A phenylalanine set in an arginine-rich loop is the most distinctive residue of this site on a Streptomyces protein containing a bacterial transcriptional activator domain. The site also includes a helix bearing tryptophan and tyrosine, and a stretch of exposed backbone. The binder was an 84-residue miniprotein. All structures and effects on binding described here were computed, not measured.

Target sequence: MPGCKDCAAPWAAIPPATPTCPRRSSGDDPYRLSPSVRCDWNRFLQLAERALPLGPAGLPDLERALALVRGRPFRGRPLPWAEPYQQEMITRIIDVTHTVATYRTPAGPHHDLSAARQAVATGLDVDDAAELLYRDWMRIEAVAGNRQGLHTAVTHVQQVNRALDCSLELATEQLVNDLLNGSSAAVRI

Starting binder: MSEIYLFFNLPEILPEMLREGYRISARRVGNVPVVEVTEPEDGDSLTMEFFPDDDDGEATDEEVDAIIAEIEALIALVEEEVAQ

The two are predicted to dock like this:
């Protein structure tokens, strides 16, 4: 049985469309807000879109974008008028989270496990079924040498998938086996 | 801990929110313009913060007041149209 991945991939199929303002028959836009008015989601997008192509040089902007995130879009409510945006918002936040964790976890000039943990915590607060982020969490704790934290992350993702009646993704099963059975192949990045 | 990150294209979603009974107001919280959206039942609030677009610095009192006034004008306009 395919895992939650088949259920959670609408972001890959969603066109990059934000609904436009109404009333375009005469070129007027009576509902336009001025360019100086920007909400937190627009600011998140601005920061993320400019930072993601820069690689690790974009980390300050990526981390500022995550600092805007205070929880699930629309409290996770199923709002039909917001549905095209809710999944897009979740997908974008998870992508930024994973990117920060990818840069901050390995040894090197950008290493910072506290920042990596903070990013993963933000992303999991938005989507606590995102197996990609549980893999990031496991890698963080393995690099930290924190065996208790590693076991906690593994237990958590197993519990979440059990509650959703989903099996773990193959990548997650392989990582769990590599990290708990003493293989260093997954830790060597 | 009920603050929620709100996706927002205000002109496009505001009519449907008002028709569904959401209450919407703008106010200052410290030096940040905030839109508060109150759910039709139970009264939990969703918040959205607004920012000056072109400056990295903190918003001045005048910028905050102008943003709030613009948002309030939009809300009033849409409330009038929904009531029709």
């Amino acid at each position: 049985m395919p895992g939650c991945k088949d259920c959670a991939a609408p972001w890959a199929a969603i066109p990059p469309a934000t609904p436009t303002c109404p009333r375009r028959s005469s070129g007027d836009d009576p509902y336009r807000l001025s360019p100086s008015v920007r909400c937190d989601w627009n600011r998140f997008l601005q920061l993320a879109e400019r930072a993601l192509p820069l690689g690790p040089a974009g980390l300050p902007d990526l981390e500022r974008a995550l600092a805007l995130v205070r929880g699930r879009p629309f409290r996770g409510r199923p709002l039909p008028w917001a549905e095209p945006y809710q999944q897009e918002m979740i997908t974008r936040i998870i992508d930024v989270t994973h990117t920060v964790a990818t840069y901050r976890t390995p040894a090197g000039p950008h290493h910072d496990l506290s920042a990596a943990r903070q990013a993963v915590a933000t992303g999991l607060d938005v989507d606590d079924a995102a197996e990609l982020l549980y893999r990031d969490w496991m890698r963080i704790e393995a690099v930290a040498g924190n065996r208790q934290g590693l076991h906690t992350a593994v237990t958590h993702v197993q519990q979440v998938n059990r509650a959703l009646d989903c099996s773990l993704e193959l990548a997650t099963e392989q990582l769990v086996n590599d990290l708990l059975n003493g293989s260093s192949a997954a830790v060597r990045i | 801990m009920s603050e929620i990150y709100l996706f927002f294209n205000l002109p496009e979603i505001l009519p449907e929110m008002l028709r569904e009974g959401y209450r919407i107001s703008a106010r200052r919280v410290g030096n940040v313009p905030v839109v508060e959206v109150t759910e039709p039942e139970d009264g939990d609030s969703l918040t959205m913060e607004f920012f000056p677009d072109d400056d990295d610095g903190e918003a001045t009192d005048e910028e905050v007041d102008a943003i709030i006034a613009e948002i309030e004008a939009l809300i009033a306009l849409v409330e009038e149209e929904v009531a029709q």

## Trial 1: Positions 16 and 51

The Glu16→Phe/Phe51→Glu variant, set against the starting design, was predicted to be an equivalent binder and was not kept. Binder position 16 still lay against target Trp81. Glu51 retained the backbone hydrogen bond to target Arg38 but exchanged packing against Cys39, Asp40 and Leu68 for a salt bridge to Arg43, perhaps an even trade.

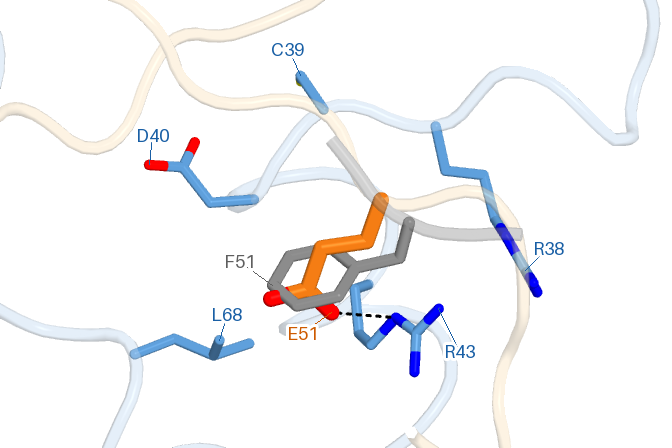
Phe51→Glu, with the old side chain gray, the new one orange, and target Arg38, Cys39, Asp40, Arg43 and Leu68 blue. These views use one predicted model apiece and draw its polar contacts as dashes; a bond that most other predictions lack is treated as absent in the text.

## Trial 2: Position 49

Predicted binding under Glu49→Arg improved, and the substitution was carried forward. The binder's backbone stayed paired with target Asp40, but a salt bridge to target Arg70 gave way to two neighbouring positive charges, so the local contacts do not explain the gain. Elsewhere, binder Pro11 and Pro15 settled against target Arg32 and Tyr31.

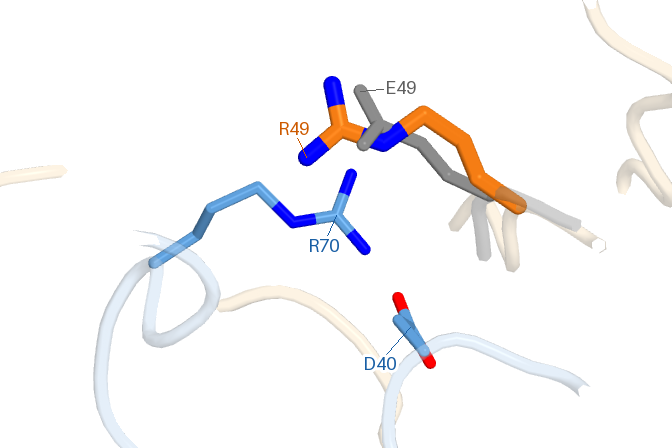
Glu49→Arg beside target Asp40 and Arg70.

## Trial 3: Positions 16 and 73

According to the prediction, the Glu16→Ser/Ala73→Lys variant bound worse than the best design so far. In the binder's first helix, the short Ser16 scarcely reached target Trp81. In the second, Lys73 lost the contact alanine had made with target Pro22. Either loss of packing could have been responsible.

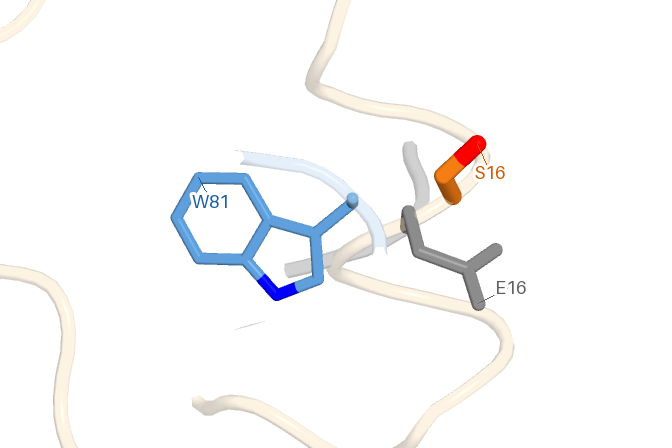
Glu16→Ser beside target Trp81.

## Trial 4: Positions 44 and 55

After Asp44→Glu/Asp55→Pro, the binder was predicted to hold the target more tightly than the best design so far, and both substitutions were kept. Glu44 maintained the salt bridge to target Arg75. Pro55, in a binder loop, gave up salt bridges to target Arg43 and Arg50 but gained a backbone hydrogen bond to Arg64. Proline may have steadied the loop, although its effect was not isolated.

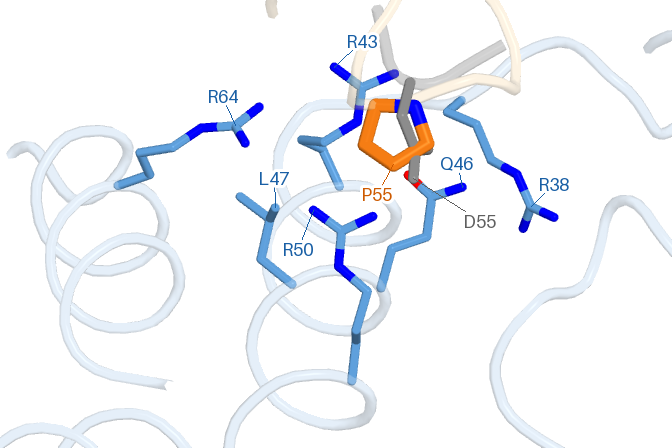
Asp55→Pro among target Arg43, Gln46, Arg50 and Arg64.

## Trial 5: Position 16

The Glu16→Asn variant, set against the best design so far, was computed to bind equally well and was not adopted. Asparagine rested on target Trp81 as glutamate had, suggesting that this contact did not need a negative charge.

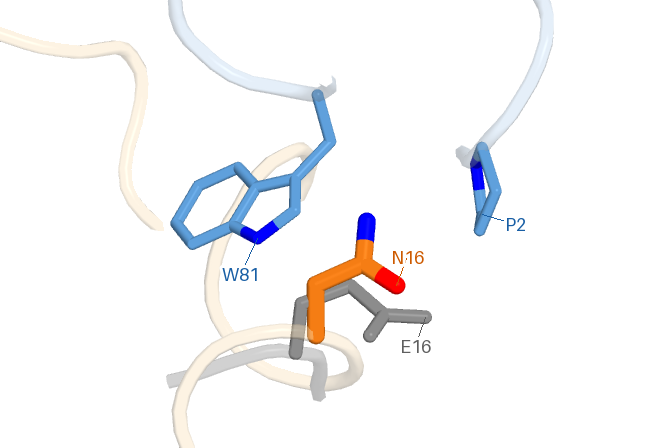
Glu16→Asn with target Pro2 and Trp81.

## Trial 6: Positions 56 and 70

Modelled binding under Asp56→Lys/Glu70→Met was severely impaired, and the binder shifted on the target. Asp56 had bridged target Arg50 and Arg64, whereas lysine, sharing their charge, found no lasting partner. Met70 still touched target Leu33 but lost glutamate's hydrogen bonds to the side chain and backbone of Ser34. Two polar attachments went at once, so their costs could not be separated.

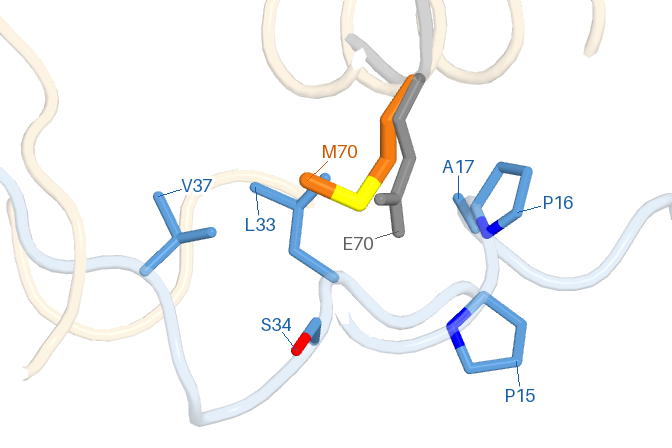
Glu70→Met near target Leu33, Ser34 and Val37, with the old binder laid onto the new pose.

## Trial 7: Positions 15, 22, 51 and 81

The Pro15→Asp/Tyr22→Ile/Phe51→Glu/Glu81→Gly variant bound far worse than the best design so far, according to the prediction. It could not be placed reliably on the target, so its contacts are unknown. Binder Pro15 and Glu81 had both touched target Tyr31, and binder Tyr22 had hydrogen-bonded to target Arg77. Since Glu51 had been tolerated in trial 1, the other substitutions are likelier suspects.

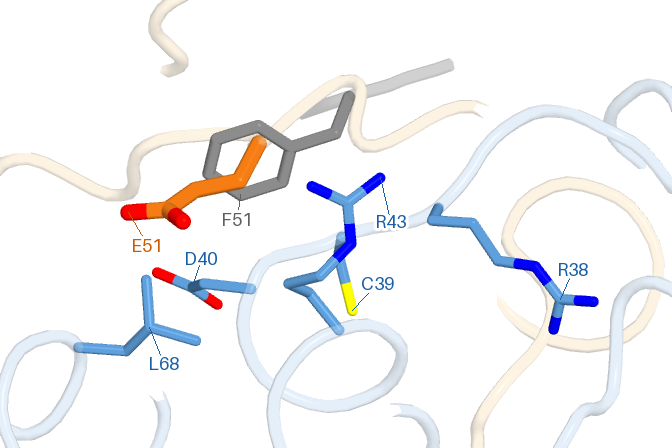
Phe51→Glu near target Arg38, Asp40, Arg43 and Leu68, with the variant laid onto the earlier pose.

## Trial 8: Positions 39 and 67

After Glu39→Asp/Ile67→Glu, the binder was expected to grip more loosely than the best design so far. The shorter Asp39 kept a salt bridge to target Arg77 but lost the one to Arg75. Glu67 still touched target Val37, placing a charge against a nonpolar side chain that probably suited isoleucine better.

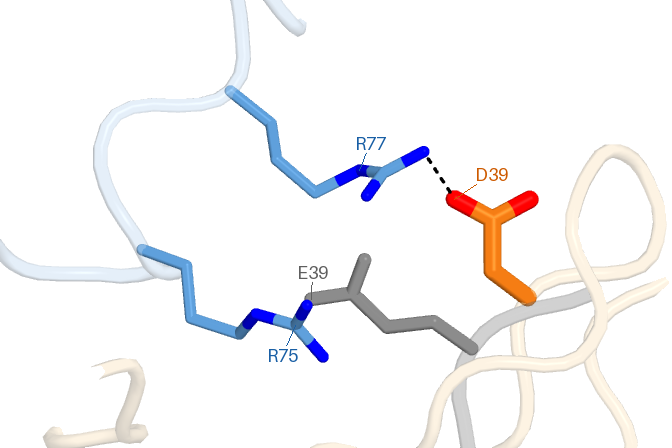
Glu39→Asp beside target Arg75 and Arg77.

## Trial 9: Positions 7, 8, 39 and 46

The Phe7→Met/Phe8→Pro/Glu39→Asp/Leu46→Trp variant was a stronger predicted binder than the best design so far and replaced it. In the binder's opening loop, position 7 moved from target Tyr85 and Met89 to Phe74. Pro8 kept contact with all three but let go of target Trp41, which binder Leu6 picked up.

On the binder's third strand, Trp46 spread across target Phe74, Arg75 and Arg77, where leucine had reached only Arg75. A broad indole suits both aromatic and arginine neighbours, though no single substitution can take the credit. Asp39 again bridged only to target Arg77, and its presence in an improved design hints that Glu67 was the liability in trial 8.

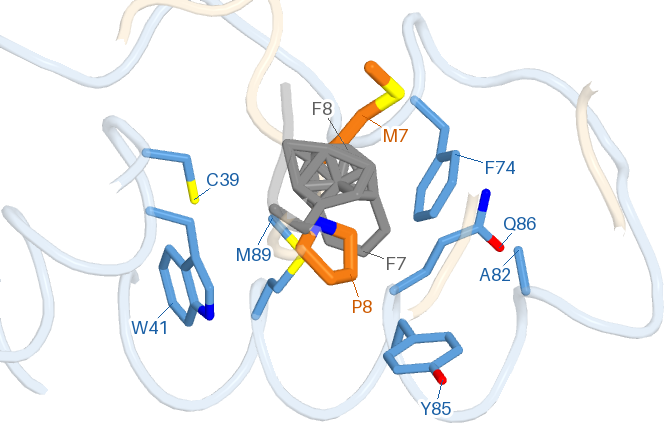
Phe7→Met and Phe8→Pro among target Trp41, Phe74, Tyr85 and Met89.

## Trial 10: Positions 22 and 52

Computed binding under Tyr22→Phe/Pro52→Gly improved, and both substitutions were retained. Tyr22 had by now only grazed target Arg77 and Leu79, while phenylalanine made proper nonpolar contact with Leu79. Gly52 preserved the backbone hydrogen bond to target Arg43. Binder Asp39 also gained a salt bridge to target Arg75 while binder Trp46 left target Arg77, so some of the benefit may have been indirect.

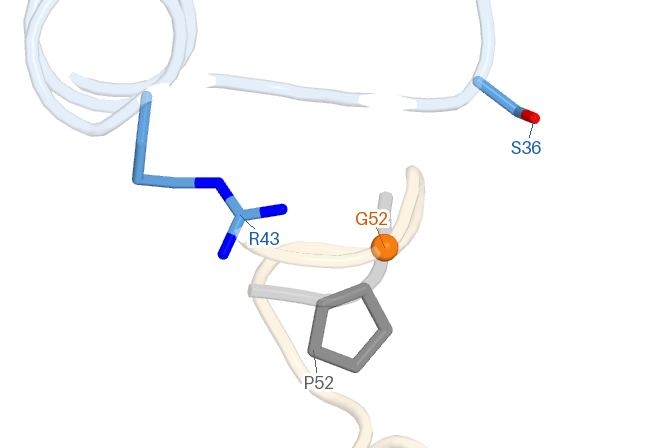
Pro52→Gly beside target Ser36 and Arg43.

## Trial 11: Positions 46 and 78

According to the prediction, the Trp46→Lys/Val78→Asp variant bound far worse than the best design so far. Lys46 hydrogen-bonded to the backbone of target Arg75 but no longer covered Phe74, and Asp78 hardly met target Tyr31, against which valine had rested. The binder shifted, and its Leu6 lost backbone pairing with target Phe74. Stripping nonpolar cover from two aromatic residues is a plausible cause.

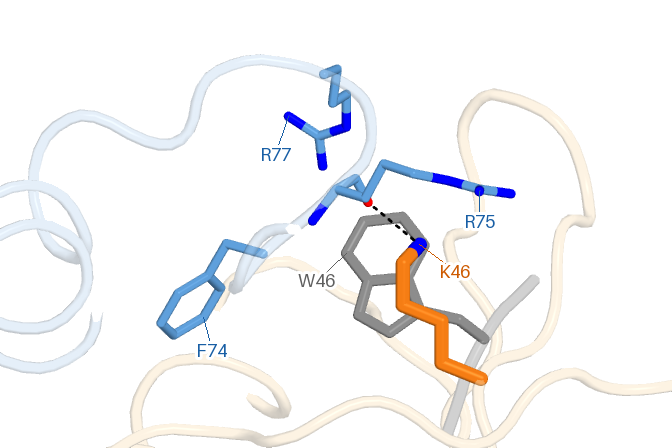
Trp46→Lys beside target Phe74, Arg75 and Arg77.

## Trial 12: Positions 42, 53, 56 and 80

After Asp42→Met/Asp53→Glu/Asp56→Ser/Glu80→Asp, the modelled hold was far looser than that of the best design so far. Met42 lost the salt bridge to target Arg75, and Ser56 those to Arg50 and Arg64. Glu53, though still acidic, lost its bridge to target Arg38 and its backbone hydrogen bonds to Ser36, Arg43 and Gln46. Position 80 had no stable contact either way, so the three loop substitutions probably mattered most.

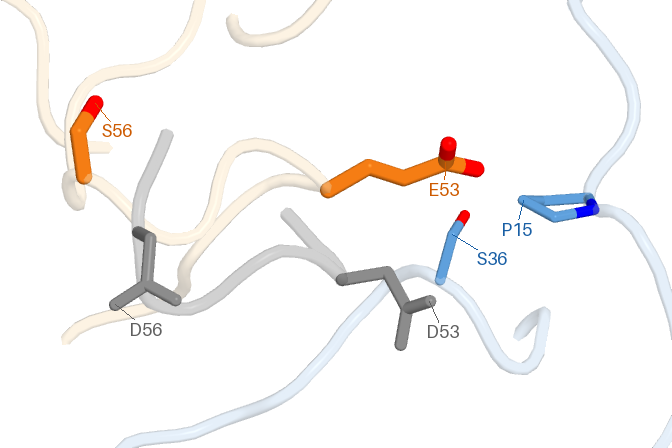
Asp53→Glu and Asp56→Ser with target Pro15 and Ser36, the old binder laid onto the new pose.

## Trial 13: Positions 9, 12, 50 and 70

The Asn9→Arg/Glu12→Arg/Phe50→Met/Glu70→Asp variant, set against the best design so far, was a much weaker predicted binder. Arg9 left target Cys39 and Asn42 for Trp11 and Tyr85, while Arg12 traded contact with target Tyr85 for a salt bridge to Asp29. Met50 kept target Cys39 but lost Val37. Asp70, apparently too short, forfeited the hydrogen bonds to target Ser34, as methionine had. Neither substitution at position 70 was tested alone.

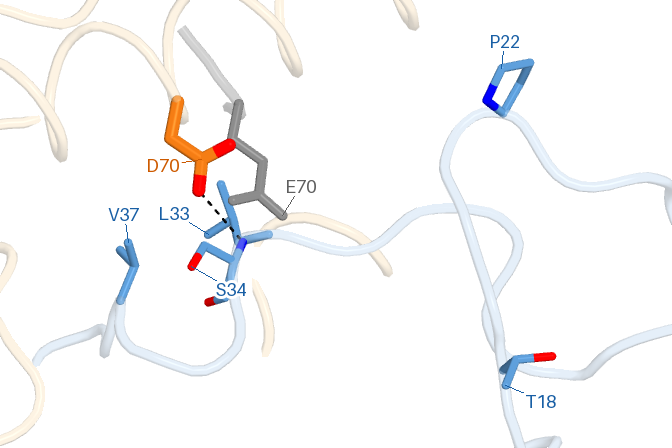
Glu70→Asp near target Leu33, Ser34 and Val37.

## Trial 14: Positions 51 and 76

Predicted binding under Phe51→Lys/Ala76→Ser was preserved, and the best design so far stood. Lys51 shed the ring's packing against target Asp40, Arg43 and Leu68 but kept the backbone bond to Arg38. Position 76 remained without a lasting contact. With either charge tolerated at position 51, its backbone seemed to matter more than its side chain.

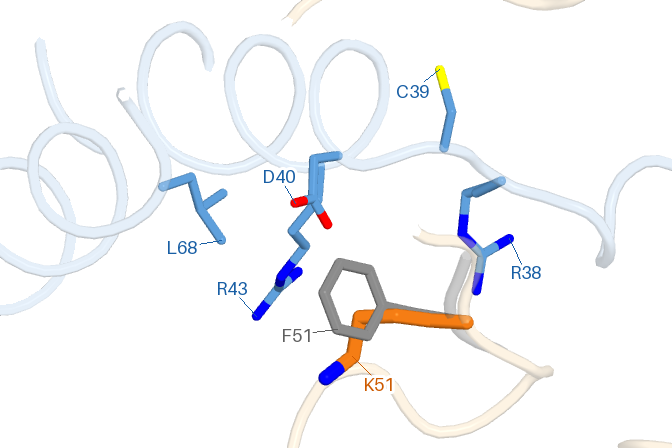
Phe51→Lys among target Arg38, Asp40, Arg43 and Leu68.

## Trial 15: Positions 39 and 49

The Asp39→Gln/Arg49→Ala variant was predicted to bind worse than the best design so far. Neutral Gln39 replaced salt bridges to target Arg75 and Arg77 with a hydrogen bond to Arg77. Binder Arg49 had by now acquired a salt bridge to target Asp40 and a hydrogen bond to the backbone of Leu68, whereas alanine kept only the backbone bonds to Asp40. Lost charge pairing at either position could explain the decline.

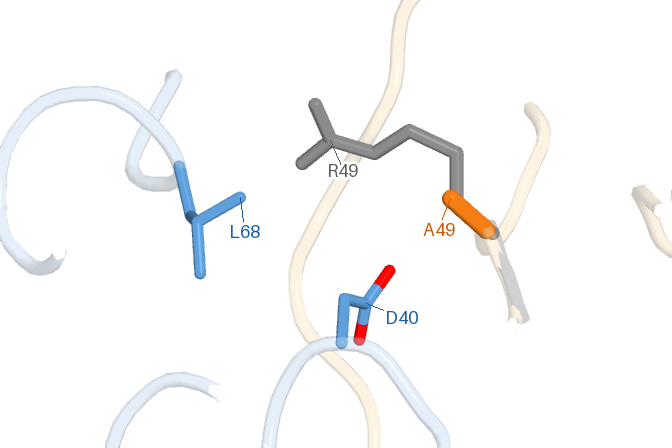
Arg49→Ala beside target Asp40 and Leu68.

## What the target wants

The best design overall came from trial 10 and was predicted to bind far better than the start, with a confidently modelled interface. It carried Phe7→Met/Phe8→Pro/Tyr22→Phe/Glu39→Asp/Asp44→Glu/Leu46→Trp/Glu49→Arg/Pro52→Gly/Asp55→Pro.

Final binder: MSEIYLMPNLPEILPEMLREGFRISARRVGNVPVVEVTDPEDGESWTMRFFGDDPDGEATDEEVDAIIAEIEALIALVEEEVAQ

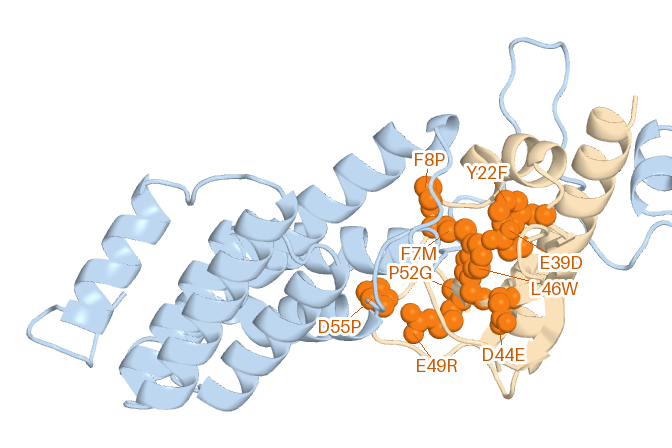
The final complex, with the target pale blue, the binder pale orange, and side chains that differ from the start as orange spheres.

The predictions favor a binder that pairs its backbone at positions 49, 51 and 53 with target Asp40, Arg38 and Ser36, and at position 6 with target Phe74. Around that frame they favor nonpolar cover: binder Met7, Pro8 and Trp46 on target Phe74, Phe22 on target Leu79, Phe50 and Ile67 on target Val37, and Pro15 and Val78 on target Tyr31. They also favor acidic side chains at binder positions 39, 42, 53 and 56 facing the target's arginines, arginine at 49 beside target Asp40, and glutamate at 70 reaching target Ser34.

Binder position 51 appeared permissive, as did 16 provided it still reached target Trp81. Most of these preferences are inferred from combined substitutions, since only Arg49 gave a predicted gain on its own. Within that limit, the predictions argue against removing the acids that face arginines, shortening Glu70, or putting charges in place of the nonpolar residues that cover target Phe74, Tyr31 and Val37.